Biochemist: How does a binder grip a surface crowded with carboxylates? This mostly helical site mixes glutamates and aspartates, which are costly to strip of water, with a little leucine and tyrosine. It belongs to an Fe-S metabolism associated domain-containing protein from Planctomycetota.

The target sequence is: MNSVQTRLDRIIGEFSDLDGREKLELLLDYANSLAPLSQEYQSRKVSEDRRVPECQTPVFLWAEVTNGMASLIAEVAPEAPTVKGFVAILAAAIDGQPAAAACLLPDNVLEQMGLADVLGILRTRGLRAIVGRVNRGILNEMKPHDHHDQRTM

The starting minibinder, 77 residues long, is: SREERQARAGEELQRKEQAMRKKIEKGEATVEELQRVAQELQEEKEKGDFAPDDARRAKSLIILFGRKAERAERRNQ

The predicted pose of the binder on its target:
């Protein structure tokens, strides 16, 4: 079992032990752990097309690889704290972990936490899109030649 | 009796929960207090002091208060 899946299984276990209201409480607590964007990423938010269109609320997402290790940088509109909490969970699972593990998030992670019933169908669709974008983003960043530096190191 | 011990443990659980949630709402809960309450609940649960419904609630509070303590520690760093 890879390091990301080990982290994710621990989080899934914590949610599995909670009822629906308690699940929402834990989710909102995760939301408070999501770091705000640095000034660099605030500028990139304006100049890059990073909005997740599947989400009705504004979500901006960067799934990056540095020295083989994944990171998830994101901004989520404050009126959507449950989306922010889920994004924070994904960051907690992948940050500082090998990219090869971080691009293998299960498509059904939301269902494994029992959050699909709590959040409703439209929100669930947007969150699945976020999972897919994280997986694809990390995978694309693993290519032999970094898009930011075309010269071989 | 066992029923009396379990009733007292349940009342104490409810009192600990209410007190801690009041502090959390006011922004006054410290890392140390959250950890202490979570540890006390864990010890009581391991001893078998709670009736089944209260044991489940204690498990939930251990998770919730433990995560809040972890988040508060990261902010202080």
């Amino acid at each position: 079992m890879n390091s990301v899946q080990t982290r994710l299984d621990r989080i899934i276990g914590e949610f599995s032990d909670l009822d629906g209201r308690e699940k929402l409480e834990l989710l909102l607590d995760y939301a408070n752990s999501l770091a705000p964007l640095s000034q660099e990423y605030q500028s990139r938010k304006v100049s890059e097309d990073r909005r997740v269109p599947e989400c009705q609320t504004p979500v901006f997402l960067w799934a990056e690889v540095t020295n083989g290790m994944a990171s998830l940088i994101a901004e989520v509109a404050p009126e959507a704290p449950t989306v922010k909490g889920f994004v924070a969970i994904l960051a907690a699972a992948i940050d500082g972990q090998p990219a090869a593990a971080a691009c293998l998030l299960p498509d059904n992670v939301l269902e494994q936490m029992g959050l699909a019933d709590v959040l409703g169908i439209l929100r669930t669709r947007g969150l699945r899109a976020i999972v897919g974008r994280v997986n694809r983003g990390i995978l694309n960043e693993m290519k032999p030649h970094d898009h930011h530096d075309q010269r071989t190191m | 009796s066992r029923e009396e011990r379990q009733a007292r443990a349940g009342e104490e659980l409810q009192r600990k929960e209410q007190a801690m949630r009041k502090k959390i709402e006011k922004g006054e809960a410290t890392v140390e207090e959250l950890q202490r309450v979570a540890q006390e609940l864990q010890e009581e649960k391991e001893k078998g002091d709670f009736a089944p419904d209260d044991a489940r609630r204690a498990k939930s509070l251990i998770i919730l208060f433990g995560r809040k303590a972890e988040r508060a520690e990261r902010r202080n760093q």

Structural biologist: Nothing here comes from an assay; the structures and every effect on binding are a model's predictions. The binder starts out engaging the site mainly through its third helix. Each variant is compared with the template, meaning the best design so far.

Biochemist: Is predicted binding gained or reduced with lysine in place of the binder's Leu64?

Structural biologist: Greatly reduced. Leu64, on helix 3, rests against the target's Glu22, Glu25 and Leu26, whereas the lysine variant cannot be placed reliably. Despite the nearby acids, this spot may need leucine's nonpolar shape. Leucine stays.

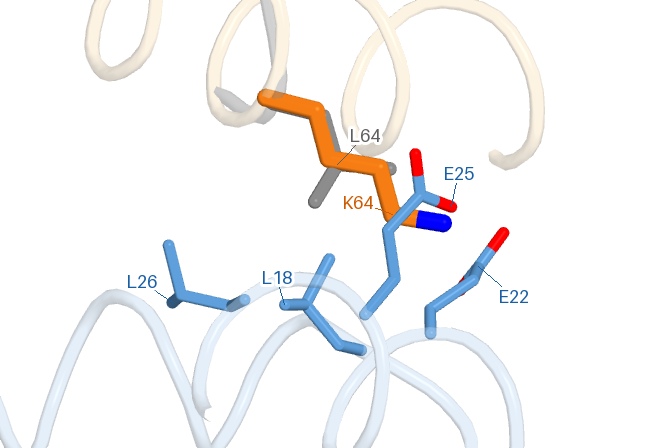
Lysine in place of Leu64, overlaid on the template's pose, with the old side chain gray, the new one orange, and target Leu18, Glu22, Glu25 and Leu26 blue. Here and below, any dashes link polar atoms that lie close in one sampled model; the discussion ignores those that don't recur across predictions.

Biochemist: Does tyrosine in place of Lys59 weaken binding?

Structural biologist: Yes, it is predicted to. Lys59, on helix 3, lies against the target's Asp17 and forms a salt bridge with it. Tyrosine removes that charge, a possible cause, though no dependable pose emerges to check. The template is unchanged.

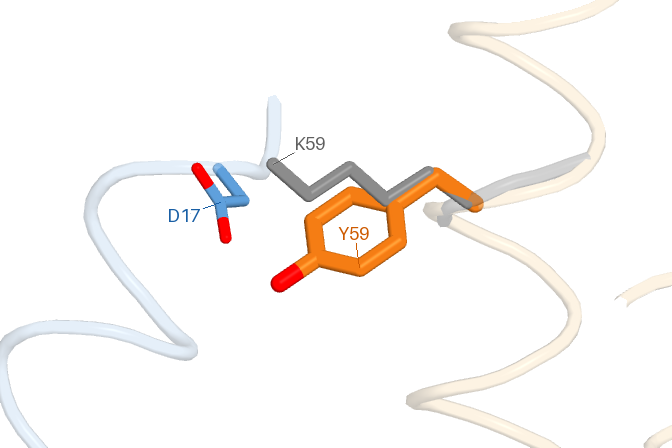
Tyrosine in place of Lys59, overlaid on the template's pose beside target Asp17.

Biochemist: What consequence does phenylalanine in place of Leu64 have?

Structural biologist: Predicted binding becomes much weaker. Leucine's fit against target Glu22, Glu25 and Leu26 gives way to an uncertain docking. Since both lysine and a nonpolar ring fare badly, size and shape probably matter here. We keep leucine.

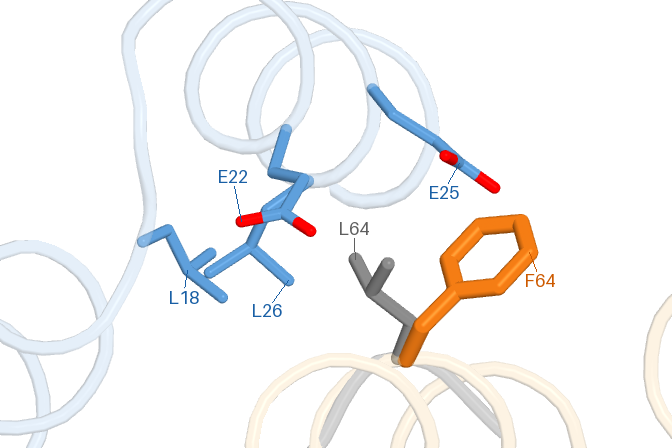
Phenylalanine in place of Leu64, overlaid on the template's pose near target Leu18, Glu22, Glu25 and Leu26.

Biochemist: Gain, loss or no change from aspartate in place of Glu33?

Structural biologist: Essentially no change is predicted. This position is on the binder's second helix, and neither acid makes lasting contact with the target, so shortening it plausibly matters little. Glutamate remains.

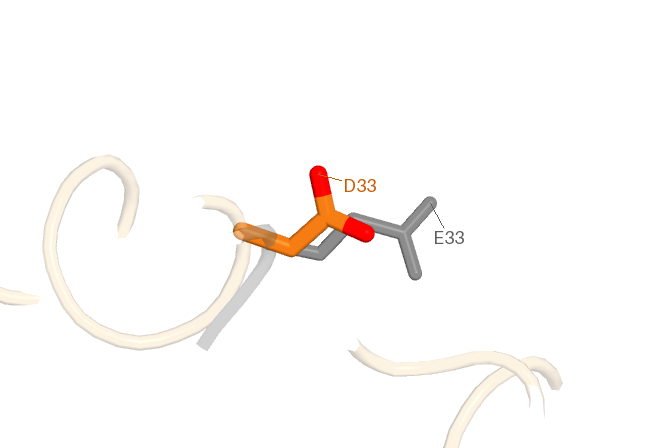
Aspartate in place of Glu33, with no target residue near enough to draw.

Biochemist: What would you expect glutamine in place of Arg71 to do to binding, if anything?

Structural biologist: Probably strengthen it greatly. Arg71, on helix 3, pairs with the target's Asp29 and touches Asn32 and Ser33. Glutamine lies against Asp29 and Ser33 and hydrogen-bonds to the Asp29 backbone, while the binder's Lys68 gains a salt bridge to target Glu25. The shorter, neutral amide may let the helix seat better. This variant becomes the template.

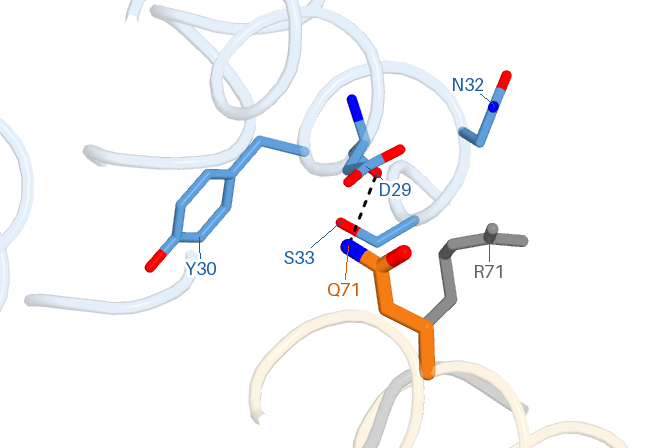
Glutamine in place of Arg71, with target Asp29, Tyr30, Asn32 and Ser33.

Biochemist: Is binding gained or reduced with phenylalanine in place of Ser60?

Structural biologist: Gained, in the model. The serine, on helix 3, hydrogen-bonds to target Glu22; the ring instead covers Leu18, Glu22 and Glu25, presumably burying the leucine and the glutamates' carbon stems.

The pose also shifts. Binder Lys59 leaves target Asp17 to hydrogen-bond with the backbone of Gly13 and Ser16, binder Ile63 reaches target Leu26, and binder Leu64 loses target Glu25. Phe60 joins Gln71 in the template.

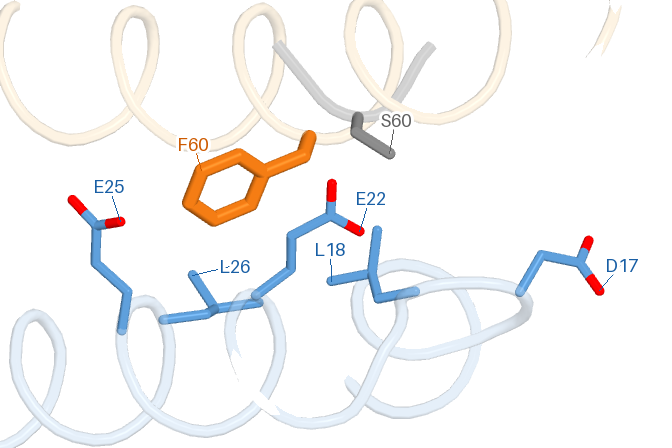
Phenylalanine in place of Ser60, with target Asp17, Leu18, Glu22, Glu25 and Leu26.

Biochemist: Does arginine in place of Lys59 weaken binding?

Structural biologist: No, predicted binding looks unaffected. Arginine preserves the hydrogen bonds to the target backbone at Gly13 and Ser16, and also bonds to the Ser16 side chain without evident benefit. Either long, positive donor seems to serve, and lysine stays.

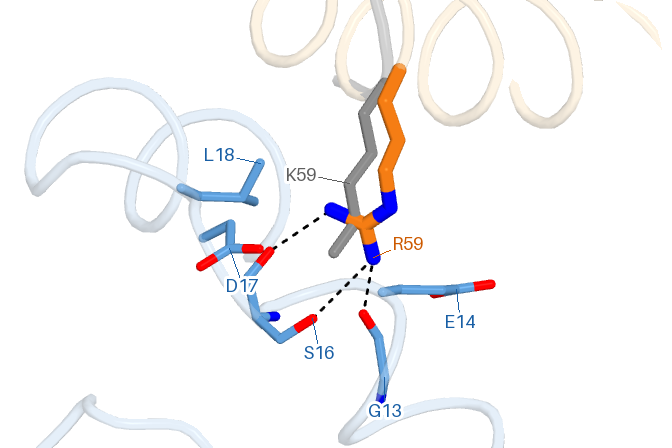
Arginine in place of Lys59, with target Gly13, Glu14, Ser16, Asp17 and Leu18.

Biochemist: What does glycine in place of Ile63 do to binding?

Structural biologist: It becomes far weaker in the prediction. Ile63, on helix 3, nestles against target Glu14 and Leu26; with glycine, no trustworthy arrangement appears. The substitution removes that packing surface and may also loosen the helix. It is not kept.

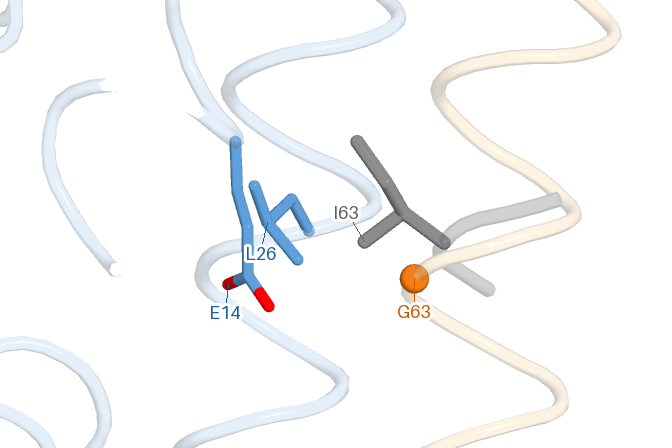
Glycine in place of Ile63, with target Glu14 and Leu26.

Biochemist: Gain, loss or no change from leucine in place of Ile63?

Structural biologist: A predicted loss. Leucine still meets target Glu14 and Leu26, but hydrogen bonds disappear between binder Lys59 and the target's Gly13 backbone, and between binder Arg67 and target Tyr30. Isoleucine's branching may position the helix better for its neighbours, and the template retains it.

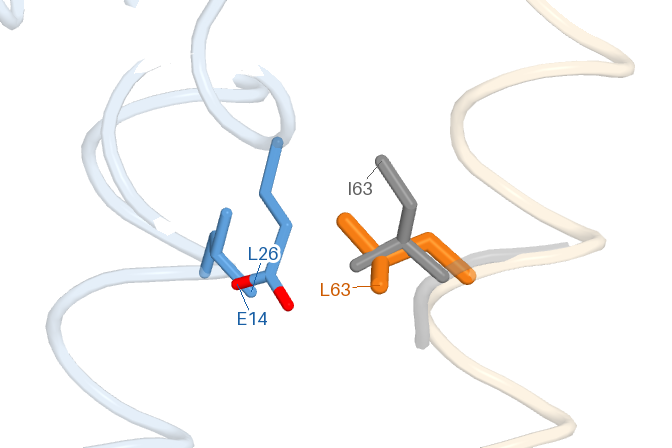
Leucine in place of Ile63, with target Glu14 and Leu26.

Biochemist: How would you expect leucine in place of Arg21 to affect binding, if at all?

Structural biologist: It would probably weaken it. Arg21 reaches from helix 1 to form a salt bridge with target Glu25, while leucine finds no consistent partner. Binder Arg56 picks up target Leu18, Asp19 and Glu22, apparently without making up for the lost charge pair. Arg21 stays.

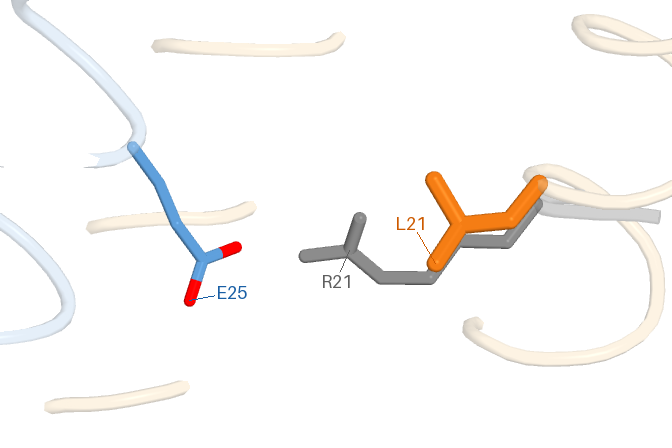
Leucine in place of Arg21, with target Glu25.

Biochemist: Is binding gained or reduced with alanine in place of Phe60?

Structural biologist: Reduced, as computed. The ring spans target Leu18, Glu22 and Glu25, but alanine's methyl reaches only Glu22. That supports the idea that broad coverage matters here, and phenylalanine remains.

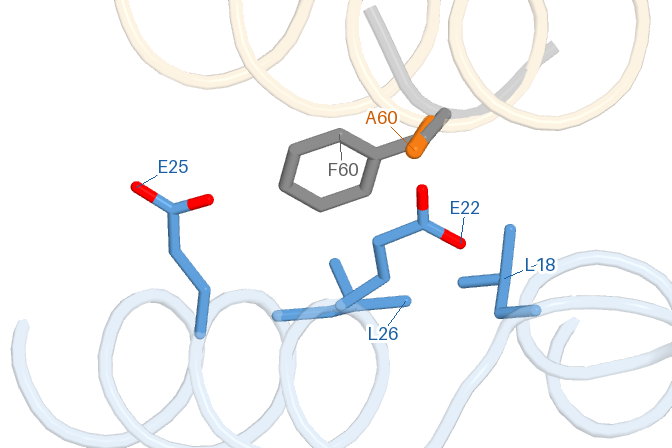
Alanine in place of Phe60, with target Leu18, Glu22, Glu25 and Leu26.

Biochemist: Does histidine in place of Arg57 weaken binding?

Structural biologist: No, it is predicted to strengthen it. At this helix 3 position, a salt bridge to target Glu22 becomes a hydrogen bond. The binder's neighbouring Arg56 now leans on target Leu18 and forms salt bridges with Asp19 and Glu22. Histidine may give Arg56 room while still holding Glu22, although those Arg56 contacts also appear in the weaker Leu21 variant, so they guarantee nothing. His57 enters the template.

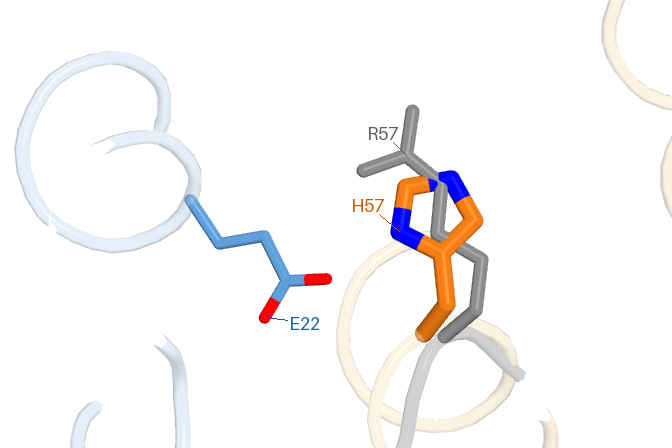
Histidine in place of Arg57, with target Glu22.

Biochemist: What is the consequence of valine in place of Phe60?

Structural biologist: Modelled binding becomes much weaker. In this template the ring touches target Leu18, Glu22, Glu25 and Leu26; valine keeps only Leu18 and Glu22. Binder Arg56 also loses its salt bridges and its hold on target Leu18. New contacts from binder Lys59 to target Ser16 and binder Leu64 to target Glu25 apparently cannot compensate. Valine seems too small, and Phe60 stays.

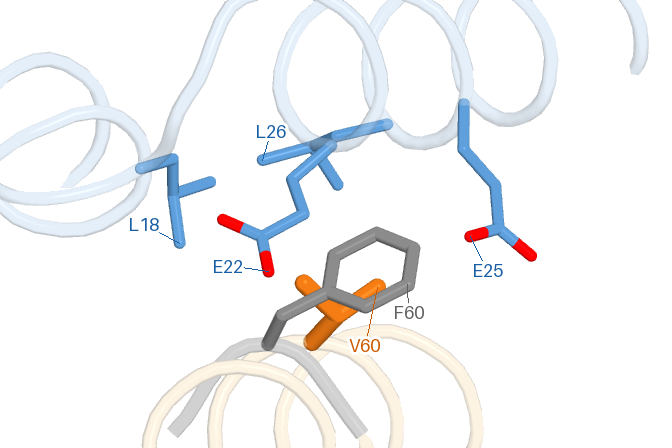
Valine in place of Phe60, with target Leu18, Glu22, Glu25 and Leu26.

Biochemist: Gain, loss or no change from histidine in place of Lys59?

Structural biologist: A computed loss. Lysine bonds to the target backbone at Gly13 and Ser16, whereas histidine merely grazes Gly13, Glu14, Ser16 and Leu18. Binder Arg56 also loses its packing against target Asp17 and Leu18 and its salt bridge to Asp19. Shorter and mostly neutral, histidine probably lacks the reach or charge that lysine and arginine share. We keep lysine.

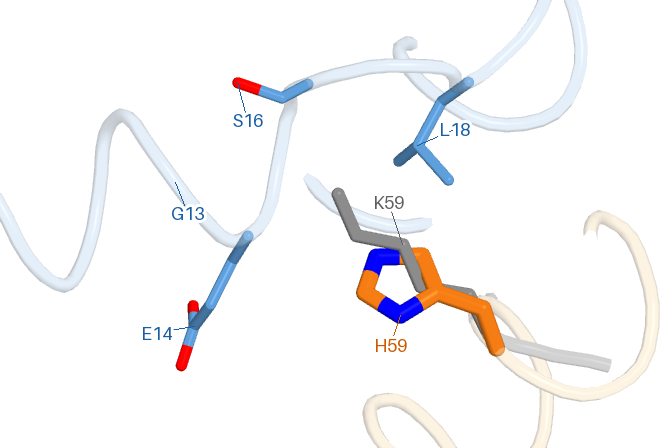
Histidine in place of Lys59, with target Gly13, Glu14, Ser16 and Leu18.

Biochemist: What would you expect arginine in place of Lys68 to do to binding?

Structural biologist: Probably nothing much. Both side chains form a salt bridge from helix 3 to target Asp29, so the form of the positive group seems unimportant. The template stays as it is.

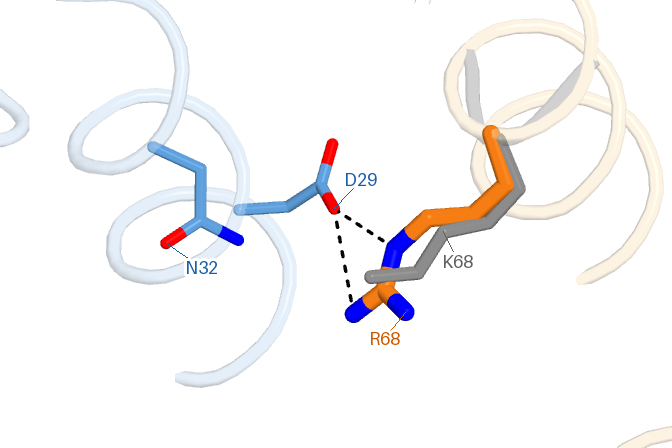
Arginine in place of Lys68, with target Asp29 and Asn32.

Biochemist: On the present template, is binding gained or reduced with tyrosine in place of Lys59?

Structural biologist: Sharply reduced, by prediction. The backbone hydrogen bonds to target Gly13 and Ser16 vanish, and the binder docks differently, with tyrosine against target Leu26 and Asp29. As with histidine, a ring seems a poor replacement for a flexible, positive donor. The substitution is dropped.

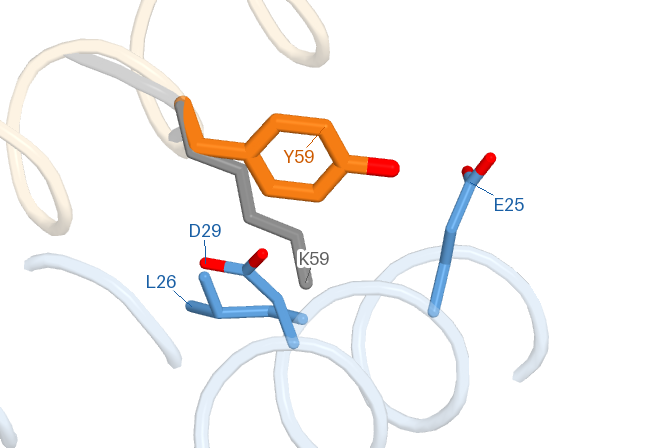
Tyrosine in place of Lys59, with the template overlaid on the new pose near target Glu25, Leu26 and Asp29.

Biochemist: Which design comes out best overall?

Structural biologist: The one carrying Gln71, Phe60 and His57. It is predicted to bind far better than the starting design, and its interface is modelled with confidence.

Its sequence is: SREERQARAGEELQRKEQAMRKKIEKGEATVEELQRVAQELQEEKEKGDFAPDDARHAKFLIILFGRKAEQAERRNQ

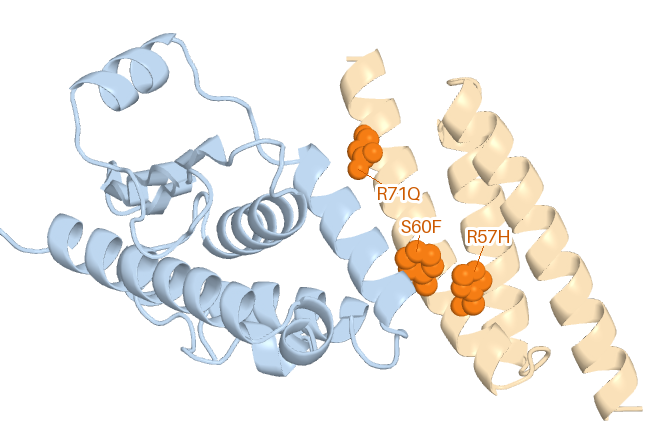
The whole final complex, with the target pale blue, the binder pale orange, and side chains that differ from the start as orange spheres.

Biochemist: So what does this target want from a binder?

Structural biologist: The predictions favor a closely fitted nonpolar centre on helix 3. That means a large ring at 60 over target Leu18, Glu22, Glu25 and Leu26, isoleucine at 63 against target Glu14 and Leu26, and leucine at 64, which ends up beside target Asp29.

Around that centre they favor long, positive side chains: Arg21 for target Glu25, and lysine or arginine both at 59, for the target backbone at Gly13 and Ser16, and at 68, for target Asp29. The binder's Arg56 and Arg67 also form salt bridges, though no variant tests them directly. Yet an acidic site need not be met with charge everywhere, since histidine at 57 and glutamine at 71, hydrogen-bonding to target Glu22 and Asp29 respectively, are both preferred to arginine.

The predictions argue against tyrosine or histidine at 59, small side chains at 60, glycine or even leucine at 63, lysine or phenylalanine at 64, and giving up the charge at 21.